Engineer: The target is a transcriptional regulator, or possibly one domain of it: MSKPTDEEIIQVLRDHGNCMTYVVTHWLRDNYKGIKTNYVLRRLKKLEVEGKVKRVKSSYAVQICWEVVQ

The starting binder is an antibody Fv: VH: EVQLVQSGAEVKKPGASVKVSCKASGYDIDDHPIHWVRQAPGQGLEWIGGIGPLLGDKKYRQKFQGRVTMTADTSTSTVYMELSSLRSEDTAVYYCARFPEEITPWSNPEDVYVWGQGTLVTVSS VL: DVQVTQSPSSLSASVGDRVTITCRSSQSLVLFNDINLLSWYLHKPGKAPQLLIYEGSNRASGVPDRFSGSGSGTDFTLTISSLQPEDFATYYCMQILVYPFTFGQGTKVEIK

Predicted structure:
């Protein structure tokens, strides 16, 4: 089964606004039926290191919400 | 299988420092935070702090701020907790642990909630 | 800081008894209307804490079904429906909604 590209992951955030990791995964399942949240999380962390996405600040320890770095 | 294996017991004098290691296997330590919890004799469990190894992001309980330092060495898959200016009340078993960083509806809890075996640190004159 | 208070601090019971332990949080632990960031652990001397219940009511893998968690928001209960000899231990609740993470003070369960 093919996997989403990093640009497709970023495009979810552009299209739907800031999203939790599992919400990004949910949108990607329209075209990637078997995609797992752990895979998407790993890619988002790589994109964070590259400066292409960042975490929205949260008061909760277990809430990771992503936004595109403009 | 995710596993956390800690360094052996330590005996220290008041005023010294101790550095406990936690070696992770079964995942890339850059992918998940590691936390530290202790239990002094006759006391309950107490969270000390945590580190996200990728960026070195750290959270410390206020009472340990200034005495605790958490670091990571991704080349050896090892996280460290160093506690300085030791007192007798720092005598405890120290655990490293993983806790969820995000709600993942399909996660298996034994892959997320993981504990090291514990490291006894004894502080005595 | 979120305070988490357990009751009782200790109890004595016989094998076969129903045991309940409560955990009260100083603020709500609910996220997204239905996910409670409270867990229950079993802890025996010389061993790492063992996860029993996560997210308020979900039994961890391999945990016997005599263990159940209930409650929501600020009030949580761990129930052992029929106490077994191996259940002699200290039990802790823990919140992970906000930093610093906090544990209840513990409940020691002693078998008569």
């Amino acid at each position: 089964m093919s996997k989403p590209t990093d640009e497709e992951i970023i495009q979810v955030l552009r299209d739907h606004g800031n999203c939790m990791t599992y919400v990004v995964t949910h949108w990607l399942r329209d075209n990637y039926k078997g995609i797992k949240t752990n895979y998407v999380l790993r890619r988002l962390k790589k994109l964070e290191v590259e400066g292409k996405v960042k975490r929205v600040k949260s008061s909760y320890a277990v809430q990771i919400c992503w936004e595109v770095v403009q | 299988e995710v596993q956390l294996v800690q360094s052996g017991a330590e005996v220290k004098k008041p005023g010294a420092s101790v550095k406990v290691s936690c070696k992770a296997s079964g995942y890339d330590i850059d992918d998940h935070p590691i936390h530290w919890v202790r239990q002094a004799p006759g006391q309950g469990l107490e969270w000390i702090g945590g580190i996200g190894p990728l960026l070195g992001d750290k959270k410390y309980r206020q009472k340990f701020q200034g005495r605790v330092t958490m670091t990571a060495d991704t080349s050896t898959s090892t996280v460290y907790m160093e506690l300085s200016s030791l007192r007798s009340e720092d005598t405890a078993v120290y655990y490293c642990a993983r806790f969820p960083e995000e709600i993942t509806p399909w996660s298996n809890p034994e892959d997320v909630y993981v504990w090291g075996q514990g490291t006894l640190v004894t502080v005595s004159s | 800081d979120v305070q988490v208070t357990q009751s009782p601090s200790s109890l004595s019971a016989s094998v076969g008894d129903r045991v309940t332990i409560t955990c009260r949080s100083s603020q709500s632990l609910v996220l997204f209307n239905d996910i409670n960031l409270l867990s229950w652990y079993l802890h025996k001397p010389g061993k790492a804490p063992q996860l029993l219940i996560y997210e308020g009511s979900n039994r961890a893998s391999g945990v016997p079904d005599r263990f159940s968690g209930s409650g929501s928001g600020t009030d949580f209960t761990l129930t052992i429906s029929s106490l077994q000899p191996e259940d002699f231990a200290t039990y802790y609740c823990m919140q992970i909604l906000v930093y610093p993470f906090t544990f209840g003070q513990g409940t020691k369960v002693e078998i008569k």

Where do they meet?

Analyst: The site includes target helix residues such as Thr21, Tyr22, Arg42, Lys45 and Val49, along with strand residue Arg55 and a loop from Ser59 to Ile64. The heavy chain mostly faces the helices, and the light chain faces the loop. Binder residues are labelled heavy or light and numbered sequentially along each chain. Every structure and outcome here comes from a prediction model's assessment of the interface, with nothing measured in a lab.

Engineer: What happens with heavy G52D/light L97M, in CDR-H2 and CDR-L3?

Analyst: The pair is favored by the calculation and becomes the reference, the design that new edits build on and are compared with. Heavy Gly52 has no stable contact, whereas Asp forms a salt bridge with target Lys45. Light Met97, like Leu, rests on target Tyr60 and shares a backbone hydrogen bond with Ala61. Heavy Asp31, Leu54 and Thr104 lose their respective contacts with target Lys45, Val49 and Thr37. The new charge pair is a plausible cause, but this trial cannot separate the edits.

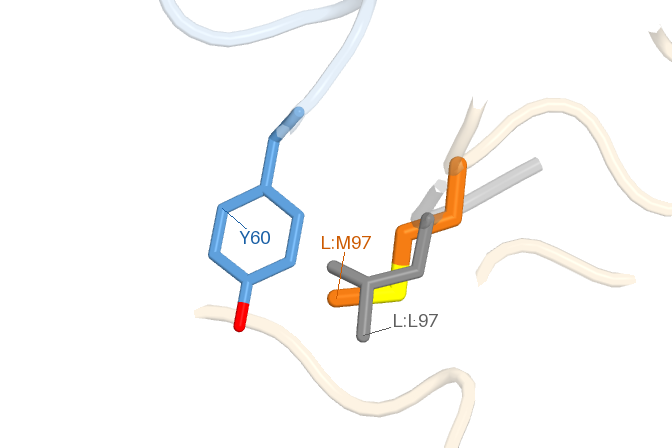
Light L97M beside target Tyr60, with the old side chain gray, the new one orange and the target residue blue. The close-ups each come from a single predicted structure, whose polar contacts are dashed; a bond that most other predictions lack is treated as absent in the text.

Engineer: And heavy I103N, in CDR-H3?

Analyst: It is strongly disfavored. Heavy Ile103 lies against target Val62, and their backbones share a hydrogen bond. With Asn, the model finds no reliable arrangement of the complex. A small polar side chain may support this stretch of loop poorly, but there are no new contacts to check that against.

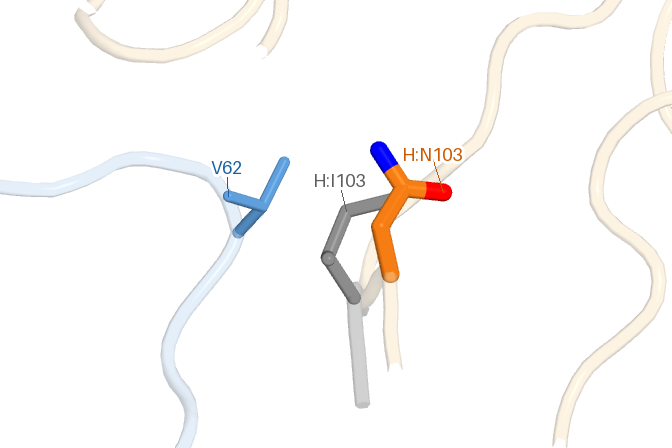
Heavy I103N near target Val62, with the variant laid onto the reference pose.

Engineer: What does heavy L55T do in CDR-H2?

Analyst: The modelled interaction gets stronger, and this becomes the reference. Heavy Leu55 only grazes target Lys45, Glu48, Val49 and Arg55, while Thr settles against Lys45 and Val49. Neighbouring heavy Leu54 also gains contact with target Arg42. The shorter side chain probably fits the helix surface more closely.

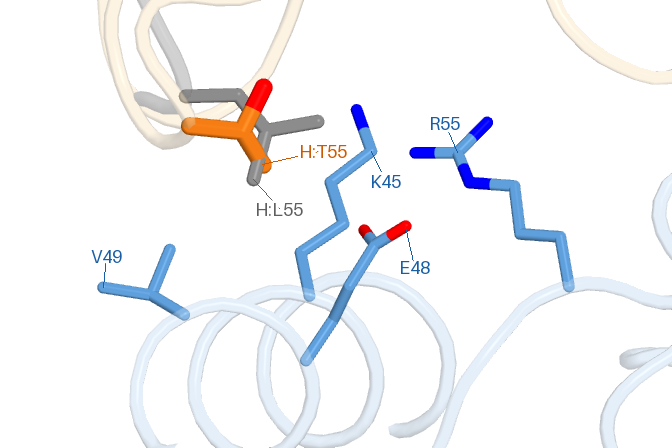
Heavy L55T with target Lys45, Glu48, Val49 and Arg55.

Engineer: How about adding a charge to CDR-L1 with light N33D?

Analyst: The prediction is essentially unchanged, so the reference stays. Neither Asn nor Asp makes a lasting target contact, which presumably leaves the charge without a partner.

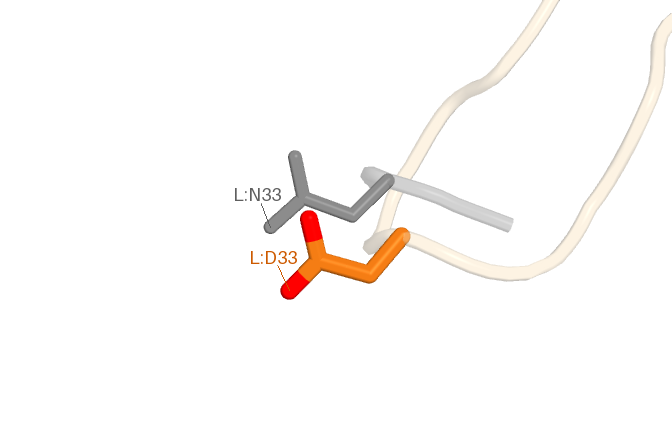
Light N33D, with no target residue close enough to draw.

Engineer: Back in CDR-H3, what about heavy E102V?

Analyst: The calculation disfavors it. Heavy Glu102 hydrogen-bonds to target Thr21 and lies against Thr21 and Ile64. Val trades these for contact with target Leu41. Its side chain cannot hydrogen-bond, and the new hydrophobic contact apparently does not compensate, even with heavy Asp52 now also pressing against target Lys45.

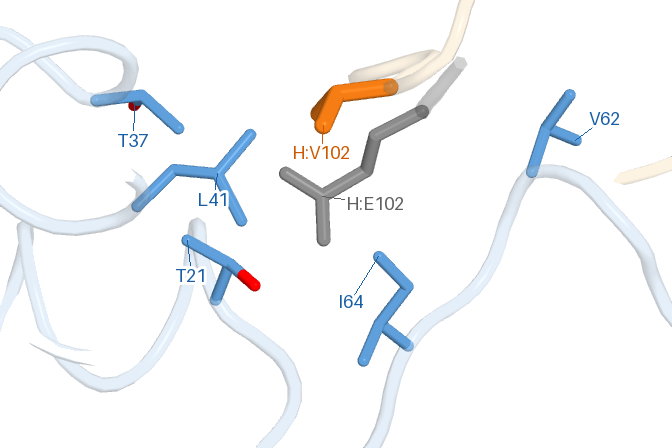
Heavy E102V with target Thr21, Thr37, Leu41, Val62 and Ile64.

Engineer: And an aromatic there, heavy E102W?

Analyst: That is heavily disfavored, and heavy Glu102 stays. No dependable pose emerges, so the new contacts are unknown. Trp removes the carboxylate that suits target Thr21, as Val does, and its bulk may also crowd the space.

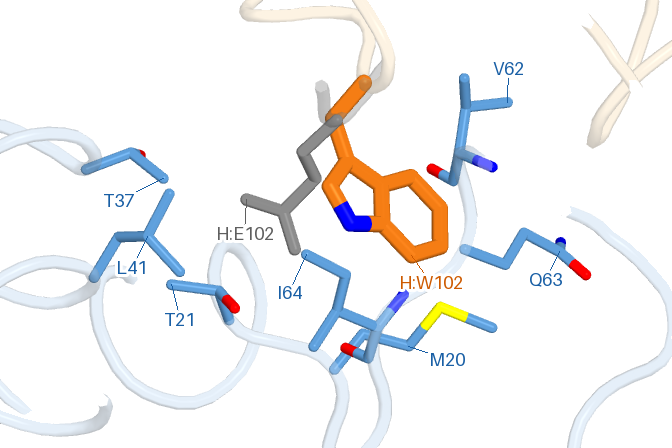
Heavy E102W laid onto the reference pose, near target residues including Thr21, Leu41 and Ile64.

Engineer: What comes of light M97W in CDR-L3?

Analyst: The modelled interaction gets much weaker. Light Met97 sits on target Tyr60 and bonds to the Ala61 backbone. Trp instead sits on Ala61 and bonds to the Val62 backbone. Heavy Glu101 loses target Ile64, although heavy Thr104 and Trp106 gain target Thr37 and Arg29. The large ring seems to shift how the binder lines up with the target loop.

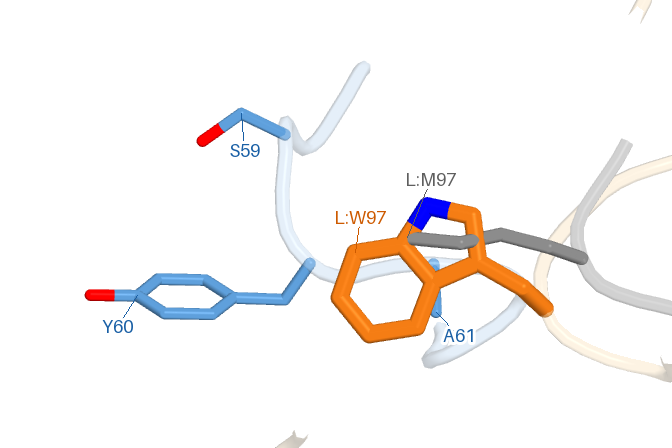
Light M97W with target Ser59, Tyr60 and Ala61.

Engineer: How does light L31H fare in CDR-L1?

Analyst: It comes out about level and is not kept. Light Leu31 touches target Gln63, and His reaches Tyr60 as well. Meanwhile, heavy Glu101 loses its packing against target Ile64, as does heavy Glu102 against target Thr21. The gains and losses may cancel.

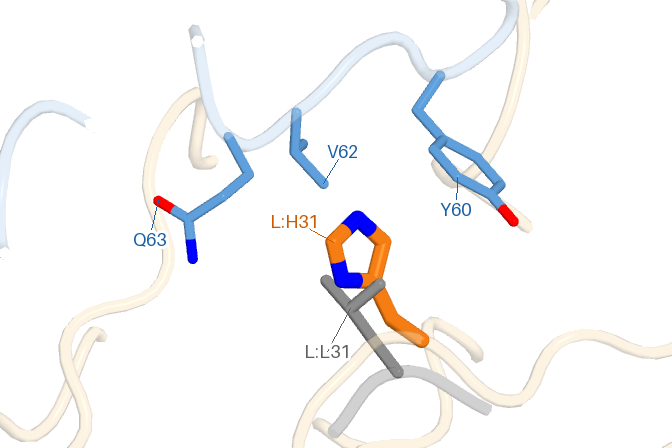
Light L31H with target Tyr60, Val62 and Gln63.

Engineer: What about removing a methyl group in CDR-H3, with heavy T104S?

Analyst: The calculation shows no real preference, so Thr stays. Heavy Thr104 rests on target Tyr22, whereas Ser touches and hydrogen-bonds to target Thr37. Heavy Glu101 swaps target Ile64 for Leu41, and heavy Trp106 gains target His26 and Arg29. Packing is lost between heavy Ile103 and target Val62, and between light Phe32 and target Tyr22. This looks like an alternative fit of similar quality.

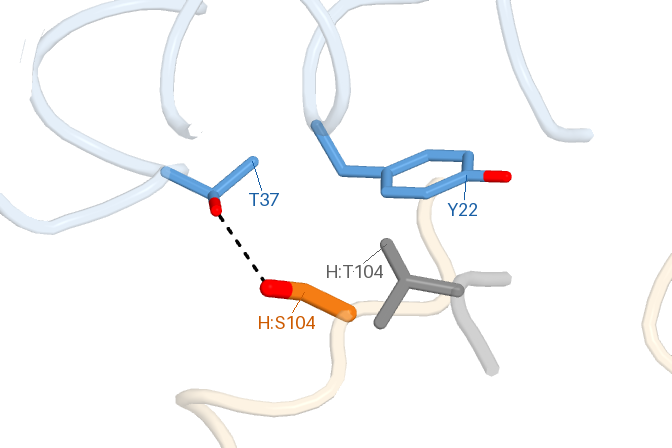
Heavy T104S with target Tyr22 and Thr37.

Engineer: In the same loop, what does heavy E101F do?

Analyst: It weakens the modelled interaction. Heavy Glu101 forms a salt bridge with target Lys45 and touches Ile64. Phe keeps Ile64 and adds Leu41, but cannot pair with the charge. New polar contacts appear from heavy Asp30, Asp52 and Glu102 to target Lys45, Arg55 and Thr21 respectively, yet they apparently do not replace that salt bridge.

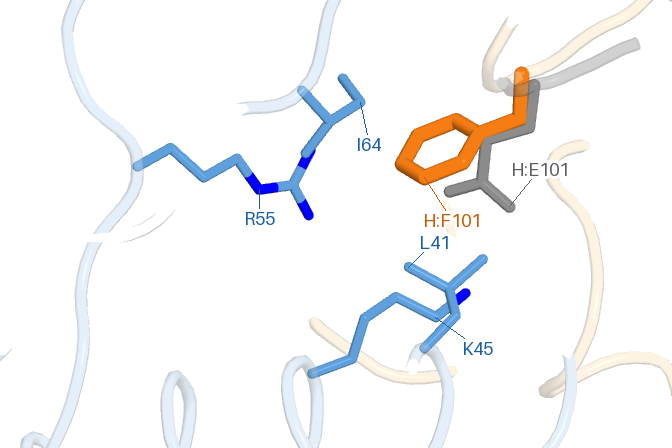
Heavy E101F with target Leu41, Lys45, Arg55 and Ile64.

Engineer: And heavy D52N, in CDR-H2?

Analyst: The calculation disfavors it by a wide margin. Heavy Asp52 pairs with target Lys45, while the Asn variant cannot be placed on the target with confidence. Because Asn is nearly the same size but neutral, the negative charge is probably what matters.

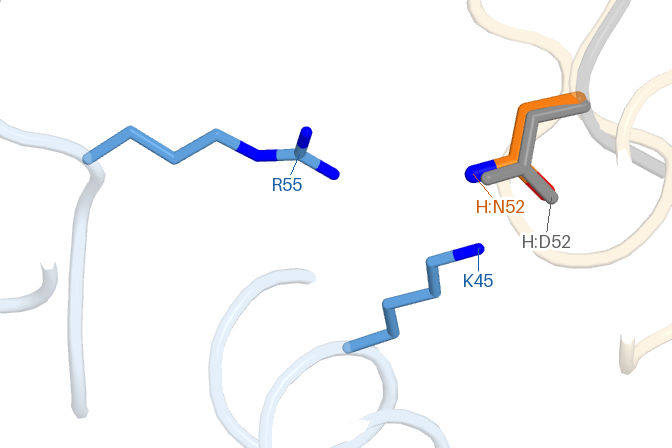
Heavy D52N laid onto the reference pose, with target Lys45 and Arg55.

Engineer: What if light M97L restores the starting residue in CDR-L3?

Analyst: That is favored, and it becomes the reference. Both residues lie on target Tyr60 and keep the backbone bond to Ala61, and heavy Glu102 loses its packing against target Thr21, so the contacts do not explain the gain. The result does suggest that heavy G52D supplied the benefit in the first trial.

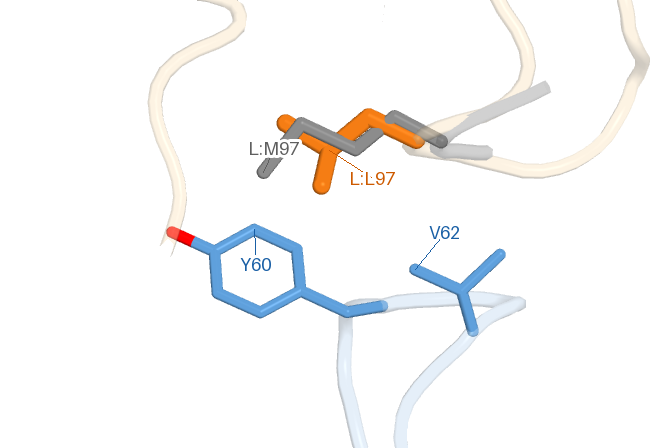
Light M97L with target Tyr60 and Val62.

Engineer: How does heavy I103Y compare, in CDR-H3?

Analyst: The modelled interaction holds roughly steady, and Ile stays. Tyr keeps the backbone bond to target Val62 but loses the packing there. Heavy Glu102 gains packing against target Thr21 and Leu41, heavy Thr104 moves from target Tyr22 to Thr37, and light Leu31 and Phe32 lose target Gln63 and Tyr22. Lost Val62 packing alone is therefore unlikely to explain the Asn result. A large, mostly hydrophobic residue may help hold the backbone in place.

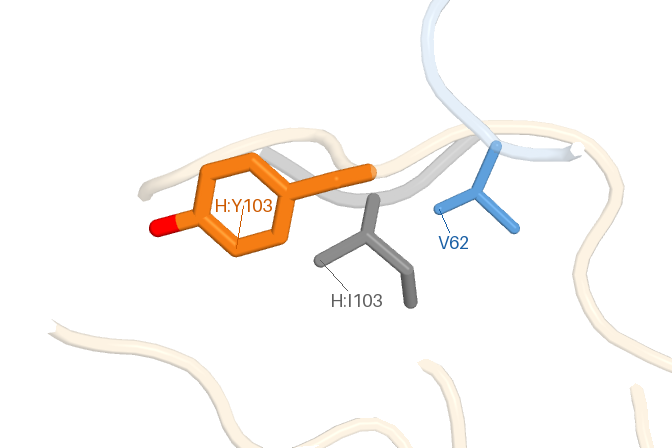
Heavy I103Y beside target Val62.

Engineer: What about light F32D/L97Y, in CDR-L1 and CDR-L3?

Analyst: Together they make the modelled interaction far weaker. Light Phe32 lies against target Tyr22, while Asp only brushes target Tyr60. Light Tyr97 keeps the contacts that Leu makes. Heavy Ile103 exchanges its backbone bond to target Val62 for a hydrogen bond to Gln63, and heavy Glu102 loses target Ile64. Either the missing aromatic contact or the added bulk could be responsible.

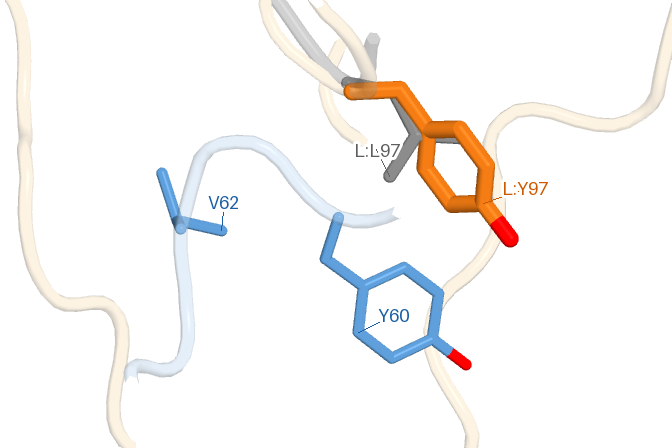
Light L97Y with target Tyr60 and Val62.

Engineer: And light L37G/L97I, in the same loops?

Analyst: This pair is disfavored by the calculation. Gly removes the faint contact between light Leu37 and target Val62, while light Ile97 preserves the contacts with target Tyr60 and Ala61. Heavy Glu102 and light Leu31 even gain packing, so the contacts give no clear explanation. Gly might loosen its loop, or the branching of Ile might fit less well.

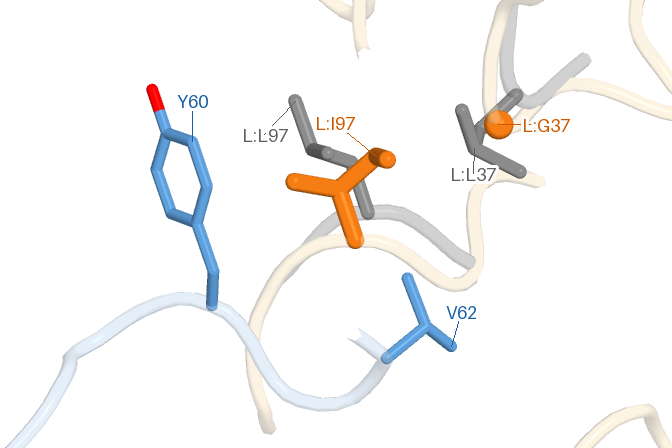
Light L37G/L97I with target Tyr60 and Val62.

Engineer: What happens with heavy L54N/light F32I, in CDR-H2 and CDR-L1?

Analyst: The modelled interaction gets weaker. Heavy Leu54 lies along target Arg42, Lys45 and Lys46. Asn still touches both lysines and hydrogen-bonds to Lys46 and the Arg42 backbone. Light Ile32 scarcely reaches target Tyr22, where Phe makes full contact. Gains elsewhere include a salt bridge from heavy Asp30 to target Lys46. Losing aromatic or aliphatic packing may outweigh the new polar contacts, but neither edit is isolated.

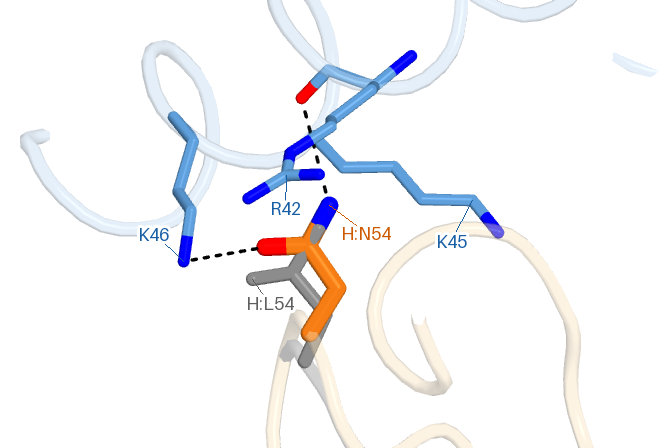
Heavy L54N with target Arg42, Lys45 and Lys46.

Engineer: How about light V98T, in CDR-L3?

Analyst: It makes little difference to the calculation, and the reference stands. Light Val98 skims target Ser59, Tyr60 and Ala61, while the similarly shaped Thr rests on Tyr60. This position seems able to accept a hydroxyl group without benefiting from it.

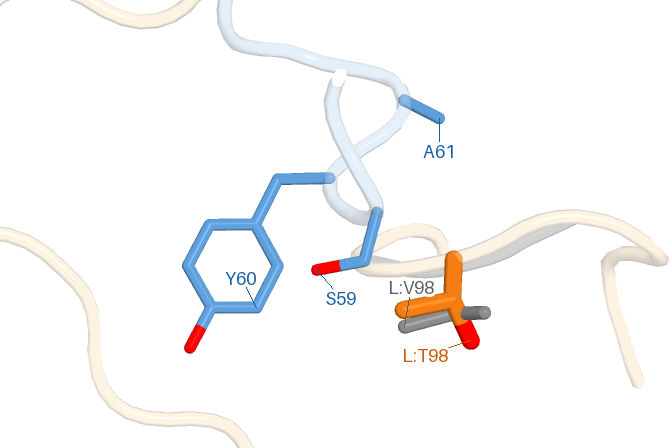
Light V98T with target Ser59, Tyr60 and Ala61.

Engineer: Which design ranks highest overall?

Analyst: The one carrying heavy G52D/L55T, with the light chain as it starts. It is strongly favored over the starting design, and its interface is predicted with confidence. Its sequence is: VH: EVQLVQSGAEVKKPGASVKVSCKASGYDIDDHPIHWVRQAPGQGLEWIGGIDPLTGDKKYRQKFQGRVTMTADTSTSTVYMELSSLRSEDTAVYYCARFPEEITPWSNPEDVYVWGQGTLVTVSS VL: DVQVTQSPSSLSASVGDRVTITCRSSQSLVLFNDINLLSWYLHKPGKAPQLLIYEGSNRASGVPDRFSGSGSGTDFTLTISSLQPEDFATYYCMQILVYPFTFGQGTKVEIK

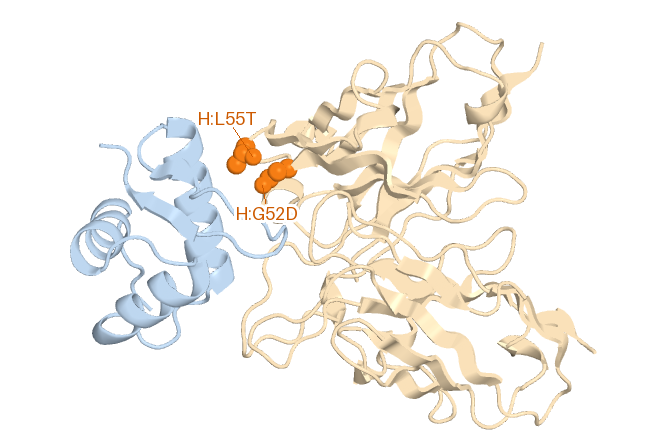
The whole final complex, with the target pale blue, the binder pale orange and the side chains that differ from the start as orange spheres.

Engineer: So what does this target want from a binder?

Analyst: The predictions favor acidic side chains facing its basic helix, especially heavy Asp52 and Glu101 at target Lys45, with a compact Thr at heavy 55. Heavy Asp28 and Asp31 also pair with target Arg42, though no trial varies them. Heavy 102 is best as Glu, hydrogen-bonded to target Thr21, and heavy 103 accepts Ile or Tyr, both of which keep the backbone bond to target Val62.

At target Tyr60 and Ala61, the calculation prefers light Leu97, with light Tyr99 and Phe101 also covering Ala61. Target Tyr22 is surrounded by heavy Thr104, Pro105 and Trp106 and light Phe32. Keeping light Phe32, light Leu37 and heavy Leu54 looks prudent, although that evidence comes only from paired edits. Light 31, 33 and 98 and heavy 104 tolerate the substitutions tried.

The predictions argue against removing the acids at heavy 52, 101 and 102, placing Asn at heavy 103, or putting Trp at heavy 102 or light 97.